# Designing a minibinder for a Ruficoccus NlpC/P60 protein

The target is an NlpC/P60 domain-containing protein from Ruficoccus.

Target sequence: MLDTEARRWIGTPFVPFQGVCQGGCDCVHLVHQLATACGFPHELKPPRYTLDATAHREDSQLREYLESIPDCVRLDDGTRLMPGDLVTFIMGRAPHHLGMLVTPPVFIHSIRGLGTTFGQLDDPTYARRRDAVYRLMES

Starting binder sequence: LVEMLRELGKALREMSIEQVERFMEAISNKAAELSKRAVRSGDEEEIEDLQRQIGVLAAMWILAYEILEEKKAQ

The two are predicted to dock like this:
């Protein structure tokens, strides 16, 4: 279900504040649309501003946003990863990027400049930047 | 891939901000081209190959982005 839905989004261009399949999306709106389409909790409300901060910022608006959501629970290190889990990535000095696991270790994300594509957590590009994992849970 | 990214990083650090930005634009354009082909393709093997190529481009783009931000912070 999630794998099939995620494949529909591949190639969607990066457009801030959008969540339109093949029209445009950003990292948070992509996750929101996939979670909605696949029946995950509805408490993911996209923020009014872009969470893709520049790499030089030391604070993380993305982390603050995710941790403010009641249904979004940070997992302990070592917890087995599941489809639908959210992974944050350090970009420069703090976590500024978000992806959703589709078939672990494969995740989907939308990056400014590249659009919507798959990545793999075992790839050194993402493994060395991995920050935290969150799970969407009914409260 | 690790060795290629290491050499690319050395090259990018030698480039000007404008040269890095141009490199990143070229990567973005190529990734968009490959993404459109993947969307139109009915061949699973071709789709997998295109996704692999996009993955390499993503690694290059992310490295360049971080180096670019370092240069701008100096």
């Amino acid at each position: 279900m999630l794998d099939t839905e995620a494949r529909r989004w591949i190639g969607t261009p990066f457009v801030p504040f959008q969540g339109v399949c093949q029209g445009g999306c950003d990292c948070v709106h992509l996750v929101h649309q996939l979670a909605t389409a696949c029946g995950f909790p509805h408490e993911l409300k996209p923020p009014r501003y872009t969470l893709d901060a520049t790499a030089h910022r030391e604070d993380s608006q993305l982390r603050e946003y995710l941790e403010s959501i009641p249904d979004c629970v940070r997992l302990d290190d070592g917890t087995r990863l599941m489809p639908g889990d959210l992974v944050t990535f350090i970009m420069g000095r703090a976590p500024h990027h978000l992806g959703m696991l589709v078939t672990p270790p494969v995740f989907i994300h939308s990056i400014r400049g590249l659009g919507t594509t798959f990545g793999q957590l075992d790839d050194p590009t993402y493994a060395r930047r991995r920050d935290a994992v969150y799970r969407l849970m009914e409260s | 891939l690790v060795e290629m990214l290491r050499e690319l990083g050395k090259a990018l650090r030698e480039m000007s901000i404008e040269q890095v930005e141009r490199f990143m634009e070229a990567i973005s354009n190529k990734a968009a081209e490959l993404s459109k082909r993947a969307v139109r393709s009915g061949d699973e093997e071709e789709i997998e190959d295109l996704q692999r190529q996009i993955g390499v481009l993503a690694a290059m783009w992310i490295l360049a982005y971080e180096i670019l931000e370092e240069k701008k912070a100096q």

All structures and outcomes here are a model's predictions, and none comes from an experiment.

1. Changing Trp61 to Phe and Glu66 to Asp, both in the binder's third helix, is predicted to be neutral. Each change shrinks a side chain while keeping its aromatic or acidic character. The model cannot place either binder reliably on the target, so there are no contacts to compare, and the starting design remains the parent sequence.

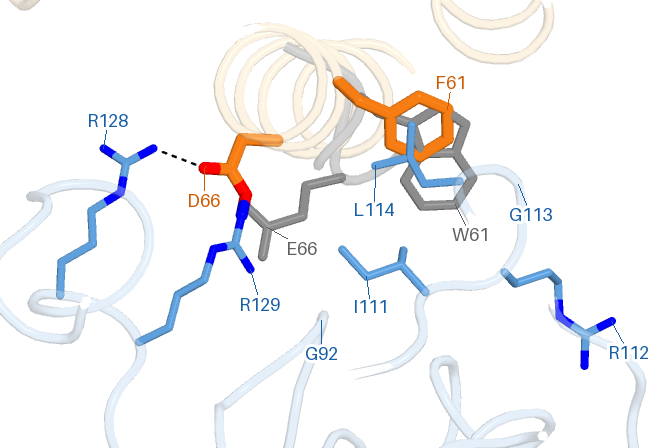
Binder changes Trp61 to Phe and Glu66 to Asp, with old side chains in gray, new ones in orange, and target residues including Ile111, Leu114, Arg128 and Arg129 in blue. Dashes in these pictures mark polar contacts in a single prediction; only those that persist from model to model count as bonds in the text.

2. Leu57 to Tyr with Glu69 to Arg gives a poorer predicted binder. The third helix gains an aromatic ring and has one charge reversed, but with the docking still uncertain, no contact explains the loss.

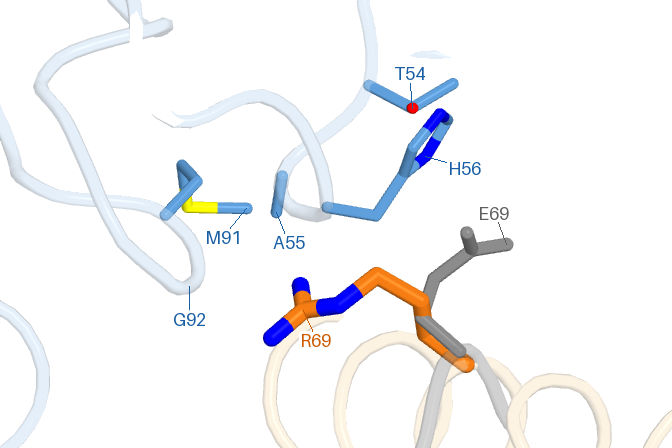
Binder Glu69 to Arg, shown with target Ala55, His56 and Met91.

3. Ser28 to Asn in the binder's second helix, with Ala58 to Val in the third, comes out behind in the prediction. Valine suits a helix less well than alanine, which may contribute, though there is no trustworthy complex to inspect.

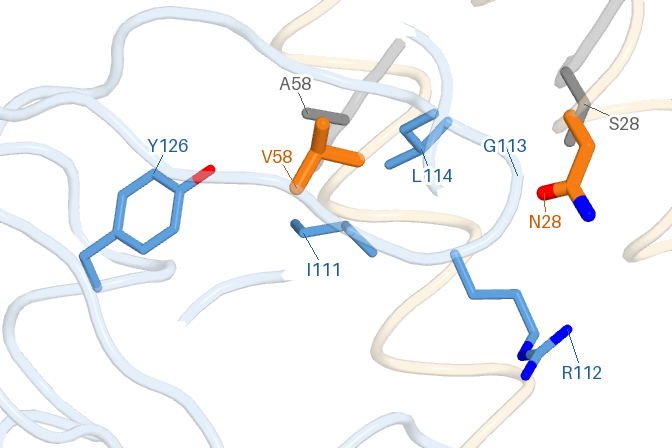
Binder Ser28 to Asn and Ala58 to Val, with target Ile111, Gly113, Leu114 and Tyr126.

4. The variant carrying Ser28 to Gln and Glu69 to Arg scores below the parent sequence, and its placement is unresolved. Both variants with binder Arg69 have lost ground, which casts suspicion on the charge reversal, although neither tests it alone.

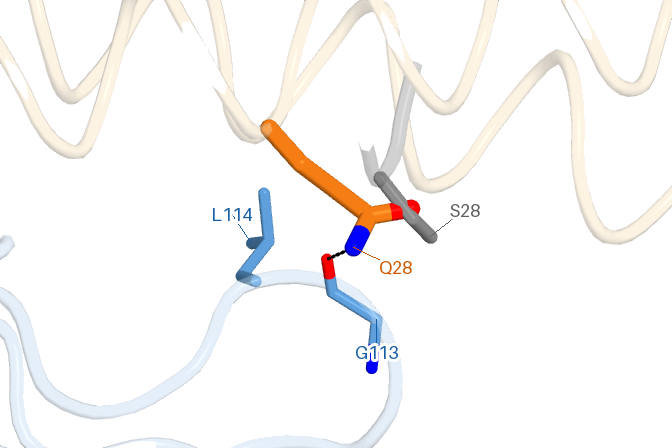
Binder Ser28 to Gln beside target Gly113 and Leu114.

5. Tyr65 to Leu together with Glu66 to Arg is predicted to be deleterious. The third helix loses an aromatic ring and swaps the neighboring acid for a base. Without a settled binding mode, the cause remains open.

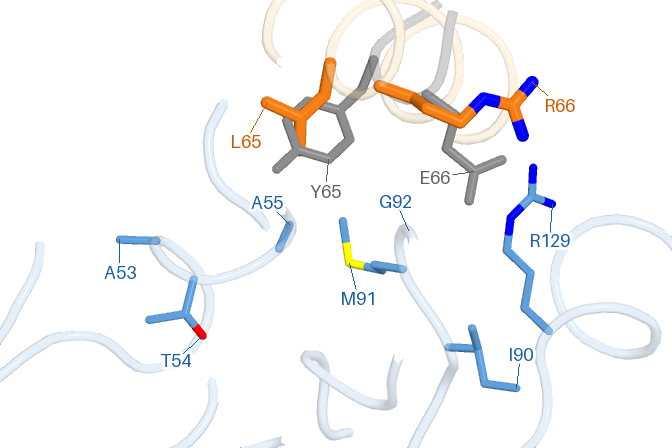
Binder Tyr65 to Leu and Glu66 to Arg, with target Ala55, Met91 and Arg129.

6. Ala59 to Thr alone makes the design less likely to bind, by the model. Threonine's short, beta-branched side chain may sit poorly in the third helix, but the docking is too uncertain to offer an explanation from contacts.

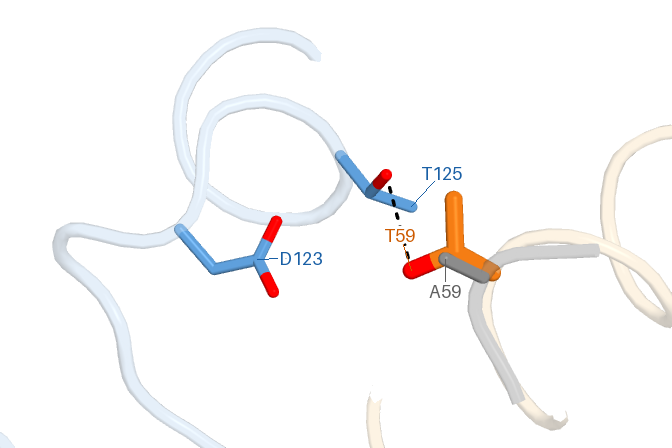
Binder Ala59 to Thr beside target Asp123 and Thr125.

7. Ile62 to Leu with Tyr65 to Phe scores below the parent sequence. Both third-helix changes are conservative, moving a branch point and removing a hydroxyl. No dependable interface emerges to show why the pair does harm.

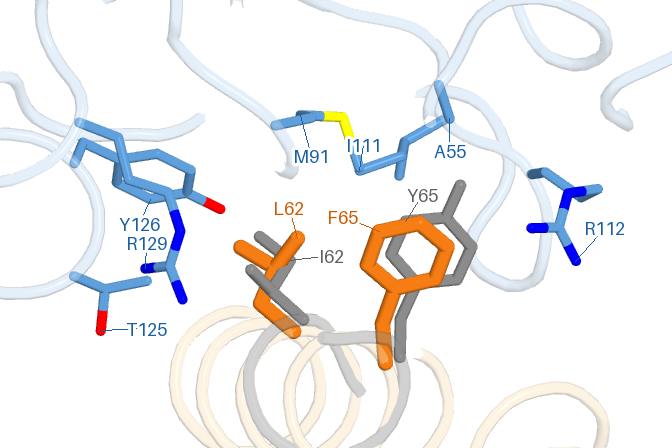
Binder Ile62 to Leu and Tyr65 to Phe, with target Met91, Ile111 and Tyr126.

8. With Ala59 to Glu and Glu69 to Pro, the design falls behind in the prediction and still has no defined position on the target. Proline cannot donate a backbone hydrogen bond and may disturb the end of the third helix, so this says little about binder Glu59 itself.

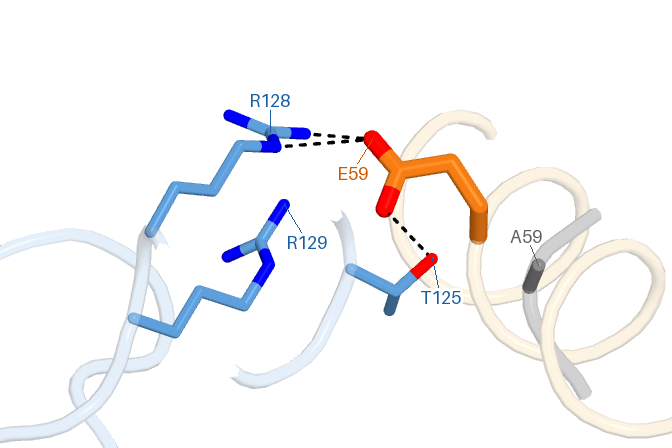
Binder Ala59 to Glu, shown with target Thr125, Arg128 and Arg129.

9. Ile54 to Phe plus Ile62 to Glu yields a poorer predicted binder. Replacing a hydrophobic side chain with a charge could remove useful packing surface from the third helix, though no reliable contacts support that inference. The parent sequence is still the starting design.

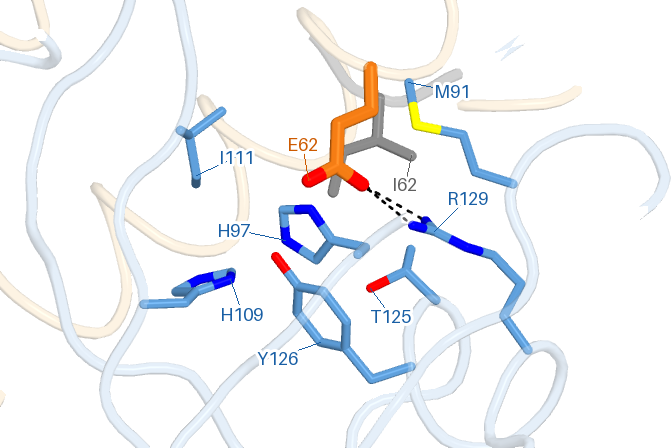
Binder Ile62 to Glu among target Met91, Ile111, Tyr126 and Arg129.

10. Glu44 to Met with Ala59 to Gln comes out far ahead in the prediction and becomes the parent sequence. The binder now docks in a defined way, using its third helix. Its Gln59 hydrogen-bonds to target Asp123 and Thr125 and rests against both, as well as Tyr126, while its Met44 only grazes target Arg7. An amide that both donates and accepts hydrogen bonds suits this polar patch, so the glutamine looks like the larger contributor, though the changes arrive together.

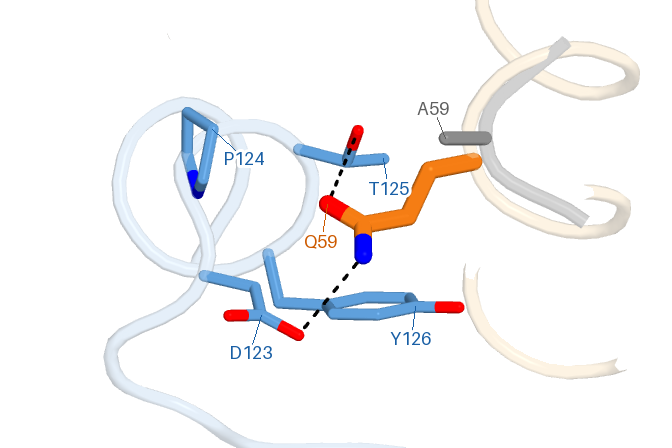
Binder Ala59 to Gln, with target Asp123, Pro124, Thr125 and Tyr126.

11. Gln51 to Lys with Ala58 to Trp is predicted to be strongly deleterious, and the defined docking disappears. In the parent sequence, Gln51 brushes target Ile10 and Phe118, and Ala58 just reaches target Ile111, Leu114 and Tyr126. Light contact need not mean spare room, and tryptophan may simply be too large. Lysine also brings a charge toward hydrophobic groups, so either change could be responsible.

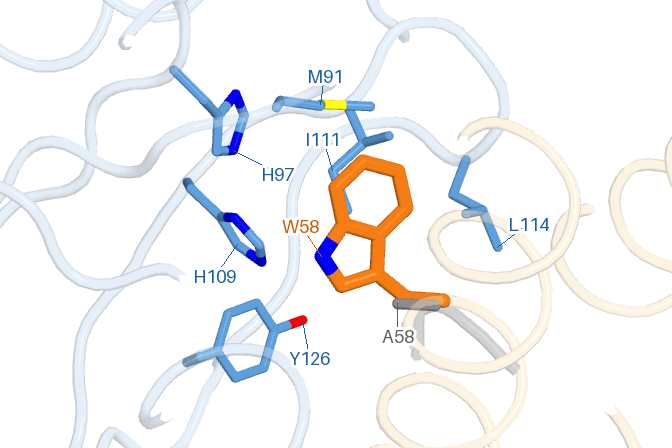
Binder Ala58 to Trp, laid onto the parent's pose, with target Ile111, Leu114 and Tyr126.

12. The single change Ala31 to Glu makes a far poorer predicted binder. This second-helix alanine lies against target Leu114, and with glutamate the model no longer settles on a complex. A larger, charged group probably cannot be accommodated against the leucine.

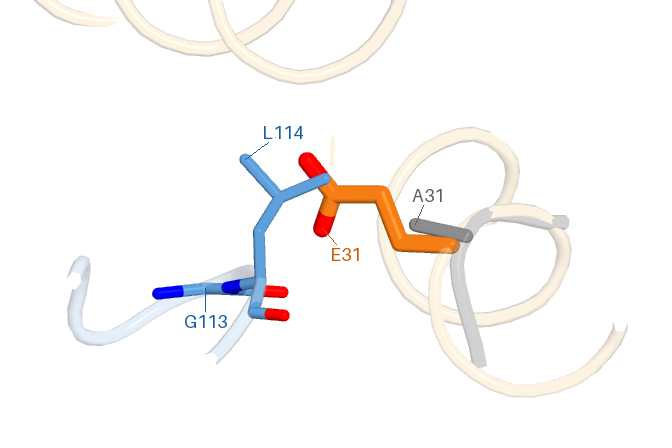
Binder Ala31 to Glu, superimposed on the parent's pose, with target Gly113 and Leu114.

13. Gln59 to His with Leu68 to Ala scores below the parent sequence. Histidine keeps the hydrogen bonds to target Asp123 and Thr125 and the same packing, and binder position 68 has no persistent target contact in either form. Elsewhere, binder Leu1 loses its contact with target Pro124. That loss, or weaker packing within the binder, might matter, but the changed residues' own contacts do not explain the result.

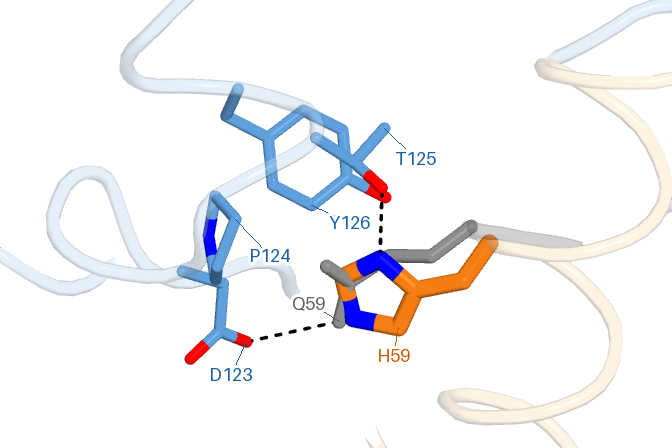
Binder Gln59 to His beside target Asp123, Thr125 and Tyr126.

14. Gln51 to Phe and Ala58 to Met leave the design much less likely to bind, by the model. The parent's light contacts, from position 51 to target Ile10 and Phe118 and from position 58 to target Ile111, Leu114 and Tyr126, give way to an unresolved complex. Every variant enlarging binder Ala58 has fared worse, which suggests a tight space, although each carries a second change.

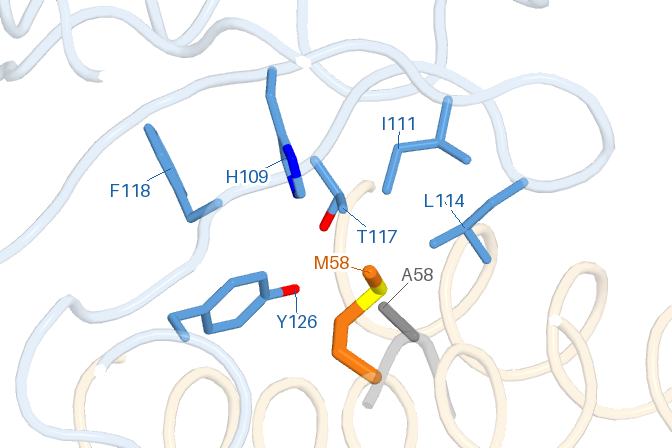
Binder Ala58 to Met among target Ile111, Leu114, Phe118 and Tyr126.

15. Ala31 to Met combined with Trp61 to Tyr falls far behind in the prediction, with no reliable placement. In the parent sequence both residues lean on target Leu114, and the tryptophan also covers target Ile111 and Gly113. Crowding at binder position 31 would fit the earlier glutamate result, but the tyrosine hydroxyl could also be unwelcome on this largely nonpolar surface.

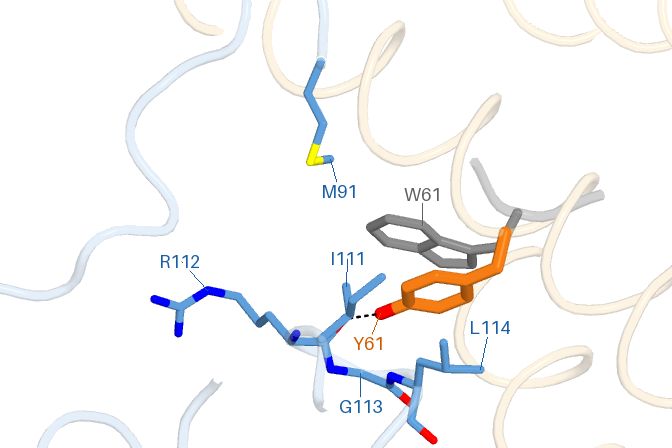
Binder Trp61 to Tyr, with target Ile111, Arg112, Gly113 and Leu114.

16. Met44 to Glu with Gln51 to Tyr is predicted to be beneficial, and both are carried forward. Where glutamine only skimmed target Ile10 and Phe118, the tyrosine packs against them and target Arg7. The restored binder Glu44 replaces methionine's glancing contact with a salt bridge to that arginine, and binder Glu48 gains one too. Aromatic packing and charge pairing may both help, and the methionine is evidently dispensable for docking here.

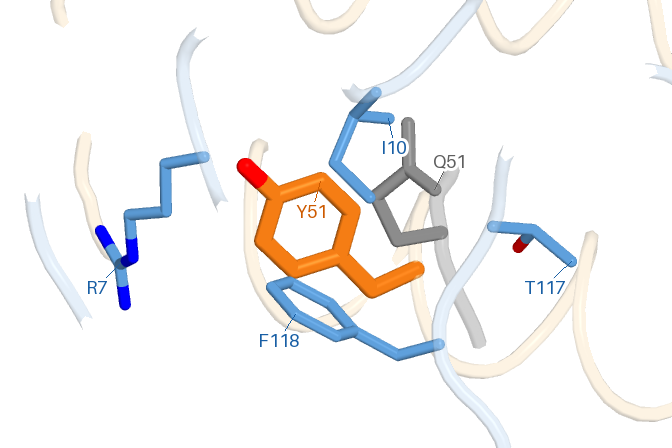
Binder Gln51 to Tyr, with target Arg7, Ile10, Thr117 and Phe118.

17. Trp61 to Phe alone gives a better predicted binder and a new parent sequence. The smaller ring keeps its contacts with target Ile111, Gly113 and Leu114 but gives up Arg112, and binder Ile62 now reaches target Ile111. Less bulk plausibly lets the helix seat more snugly. The same change was part of the neutral first variant, where the lack of a defined interface or the accompanying Asp66 may have masked it.

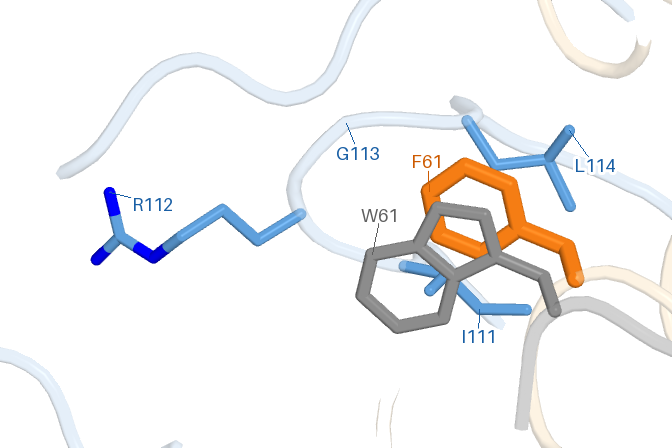
Binder Trp61 to Phe alongside target Ile111 through Leu114.

18. Val39 to Asn with Gly55 to Met scores above the parent sequence and replaces it. On the binder's second helix, Asn39 hydrogen-bonds to the backbone of target Ile10, a residue that valine scarcely reached. On the third, Met55 lies against target Phe118 and Gly119, where glycine made only faint contact with Phe118. Methionine also favors a helix more than glycine does. Either change, or both, could supply the gain.

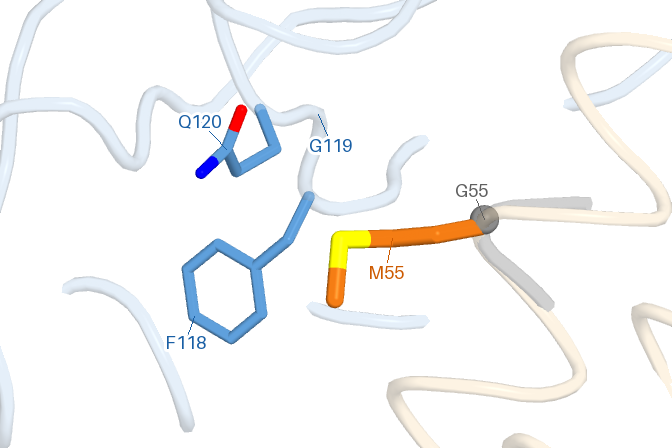
Binder Gly55 to Met, with target Phe118, Gly119 and Gln120.

19. Met55 to Phe with Glu69 to Gln comes out far behind in the prediction and is discarded. Binder Phe55 still meets target Phe118 and Gly119, and binder Gln69 keeps the hydrogen bond to target His56 while adding packing there. Binder Gln59 even gains a hydrogen bond to the backbone of target Thr125. However, binder Tyr51 loses its packing against target Arg7 and Ile10, and binder Leu1 against target Asp123. The rigid ring may displace its neighbors where methionine can flex, though the lost charge at position 69 could also count.

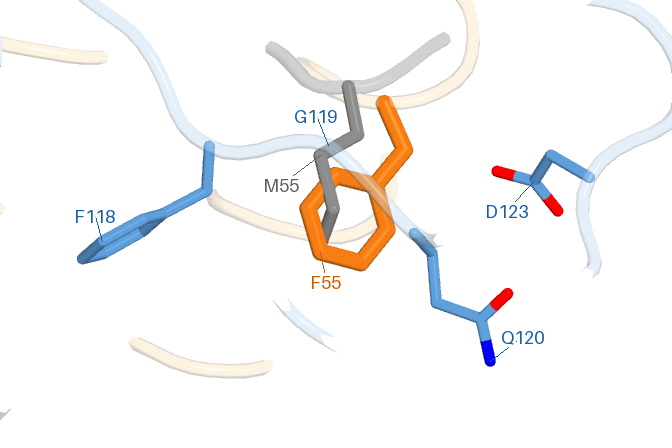
Binder Met55 to Phe, with target Phe118, Gly119, Gln120 and Asp123.

The best design overall is variant 18, a far better predicted binder than the start, with a confidently modelled interface. It carries Val39 to Asn, Gln51 to Tyr, Gly55 to Met, Ala59 to Gln and Trp61 to Phe.

Final binder sequence: LVEMLRELGKALREMSIEQVERFMEAISNKAAELSKRANRSGDEEEIEDLYRQIMVLAQMFILAYEILEEKKAQ

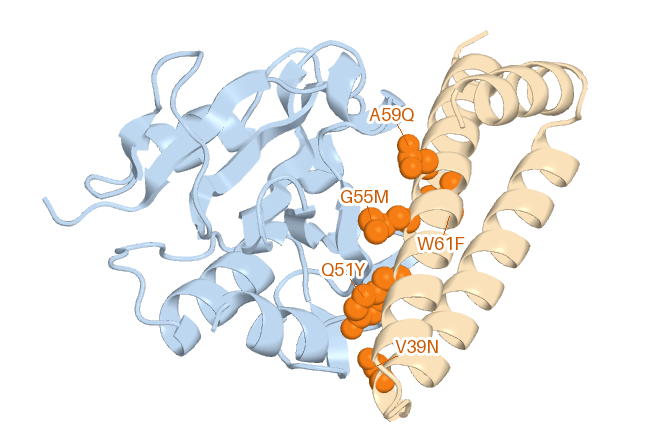
The final complex, with the target in pale blue, the binder in pale orange and side chains that differ from the start as orange spheres.

The predictions favor a binder whose third helix presents well-fitted hydrophobic side chains. That means an aromatic Tyr51 against target Arg7, Ile10 and Phe118, and a flexible Met55 over target Phe118 and Gly119. Further along, binder Phe61 suits the target's Ile111 to Leu114 stretch better than tryptophan, and binder Ile62 sits against target Met91, Ile111, Thr125 and Tyr126.

Around this core, the favored design pairs polar groups. Binder Gln59 hydrogen-bonds to target Asp123 and Thr125, and the binder's Glu44, Glu66 and Glu69 meet target Arg7, the Arg128 and Arg129 pair, and His56, respectively. From the second helix, binder Ser28 and Asn39 hydrogen-bond to the target backbone at Gly113 and Ile10, while the binder's N-terminal Leu1 and Val2 cover target Pro124.

The predictions also favor keeping alanine at binder positions 31 and 58, with the clearest evidence against glutamate at 31. Phe55, Arg69 and Pro69 in the binder are best avoided too, though each appears only alongside another change.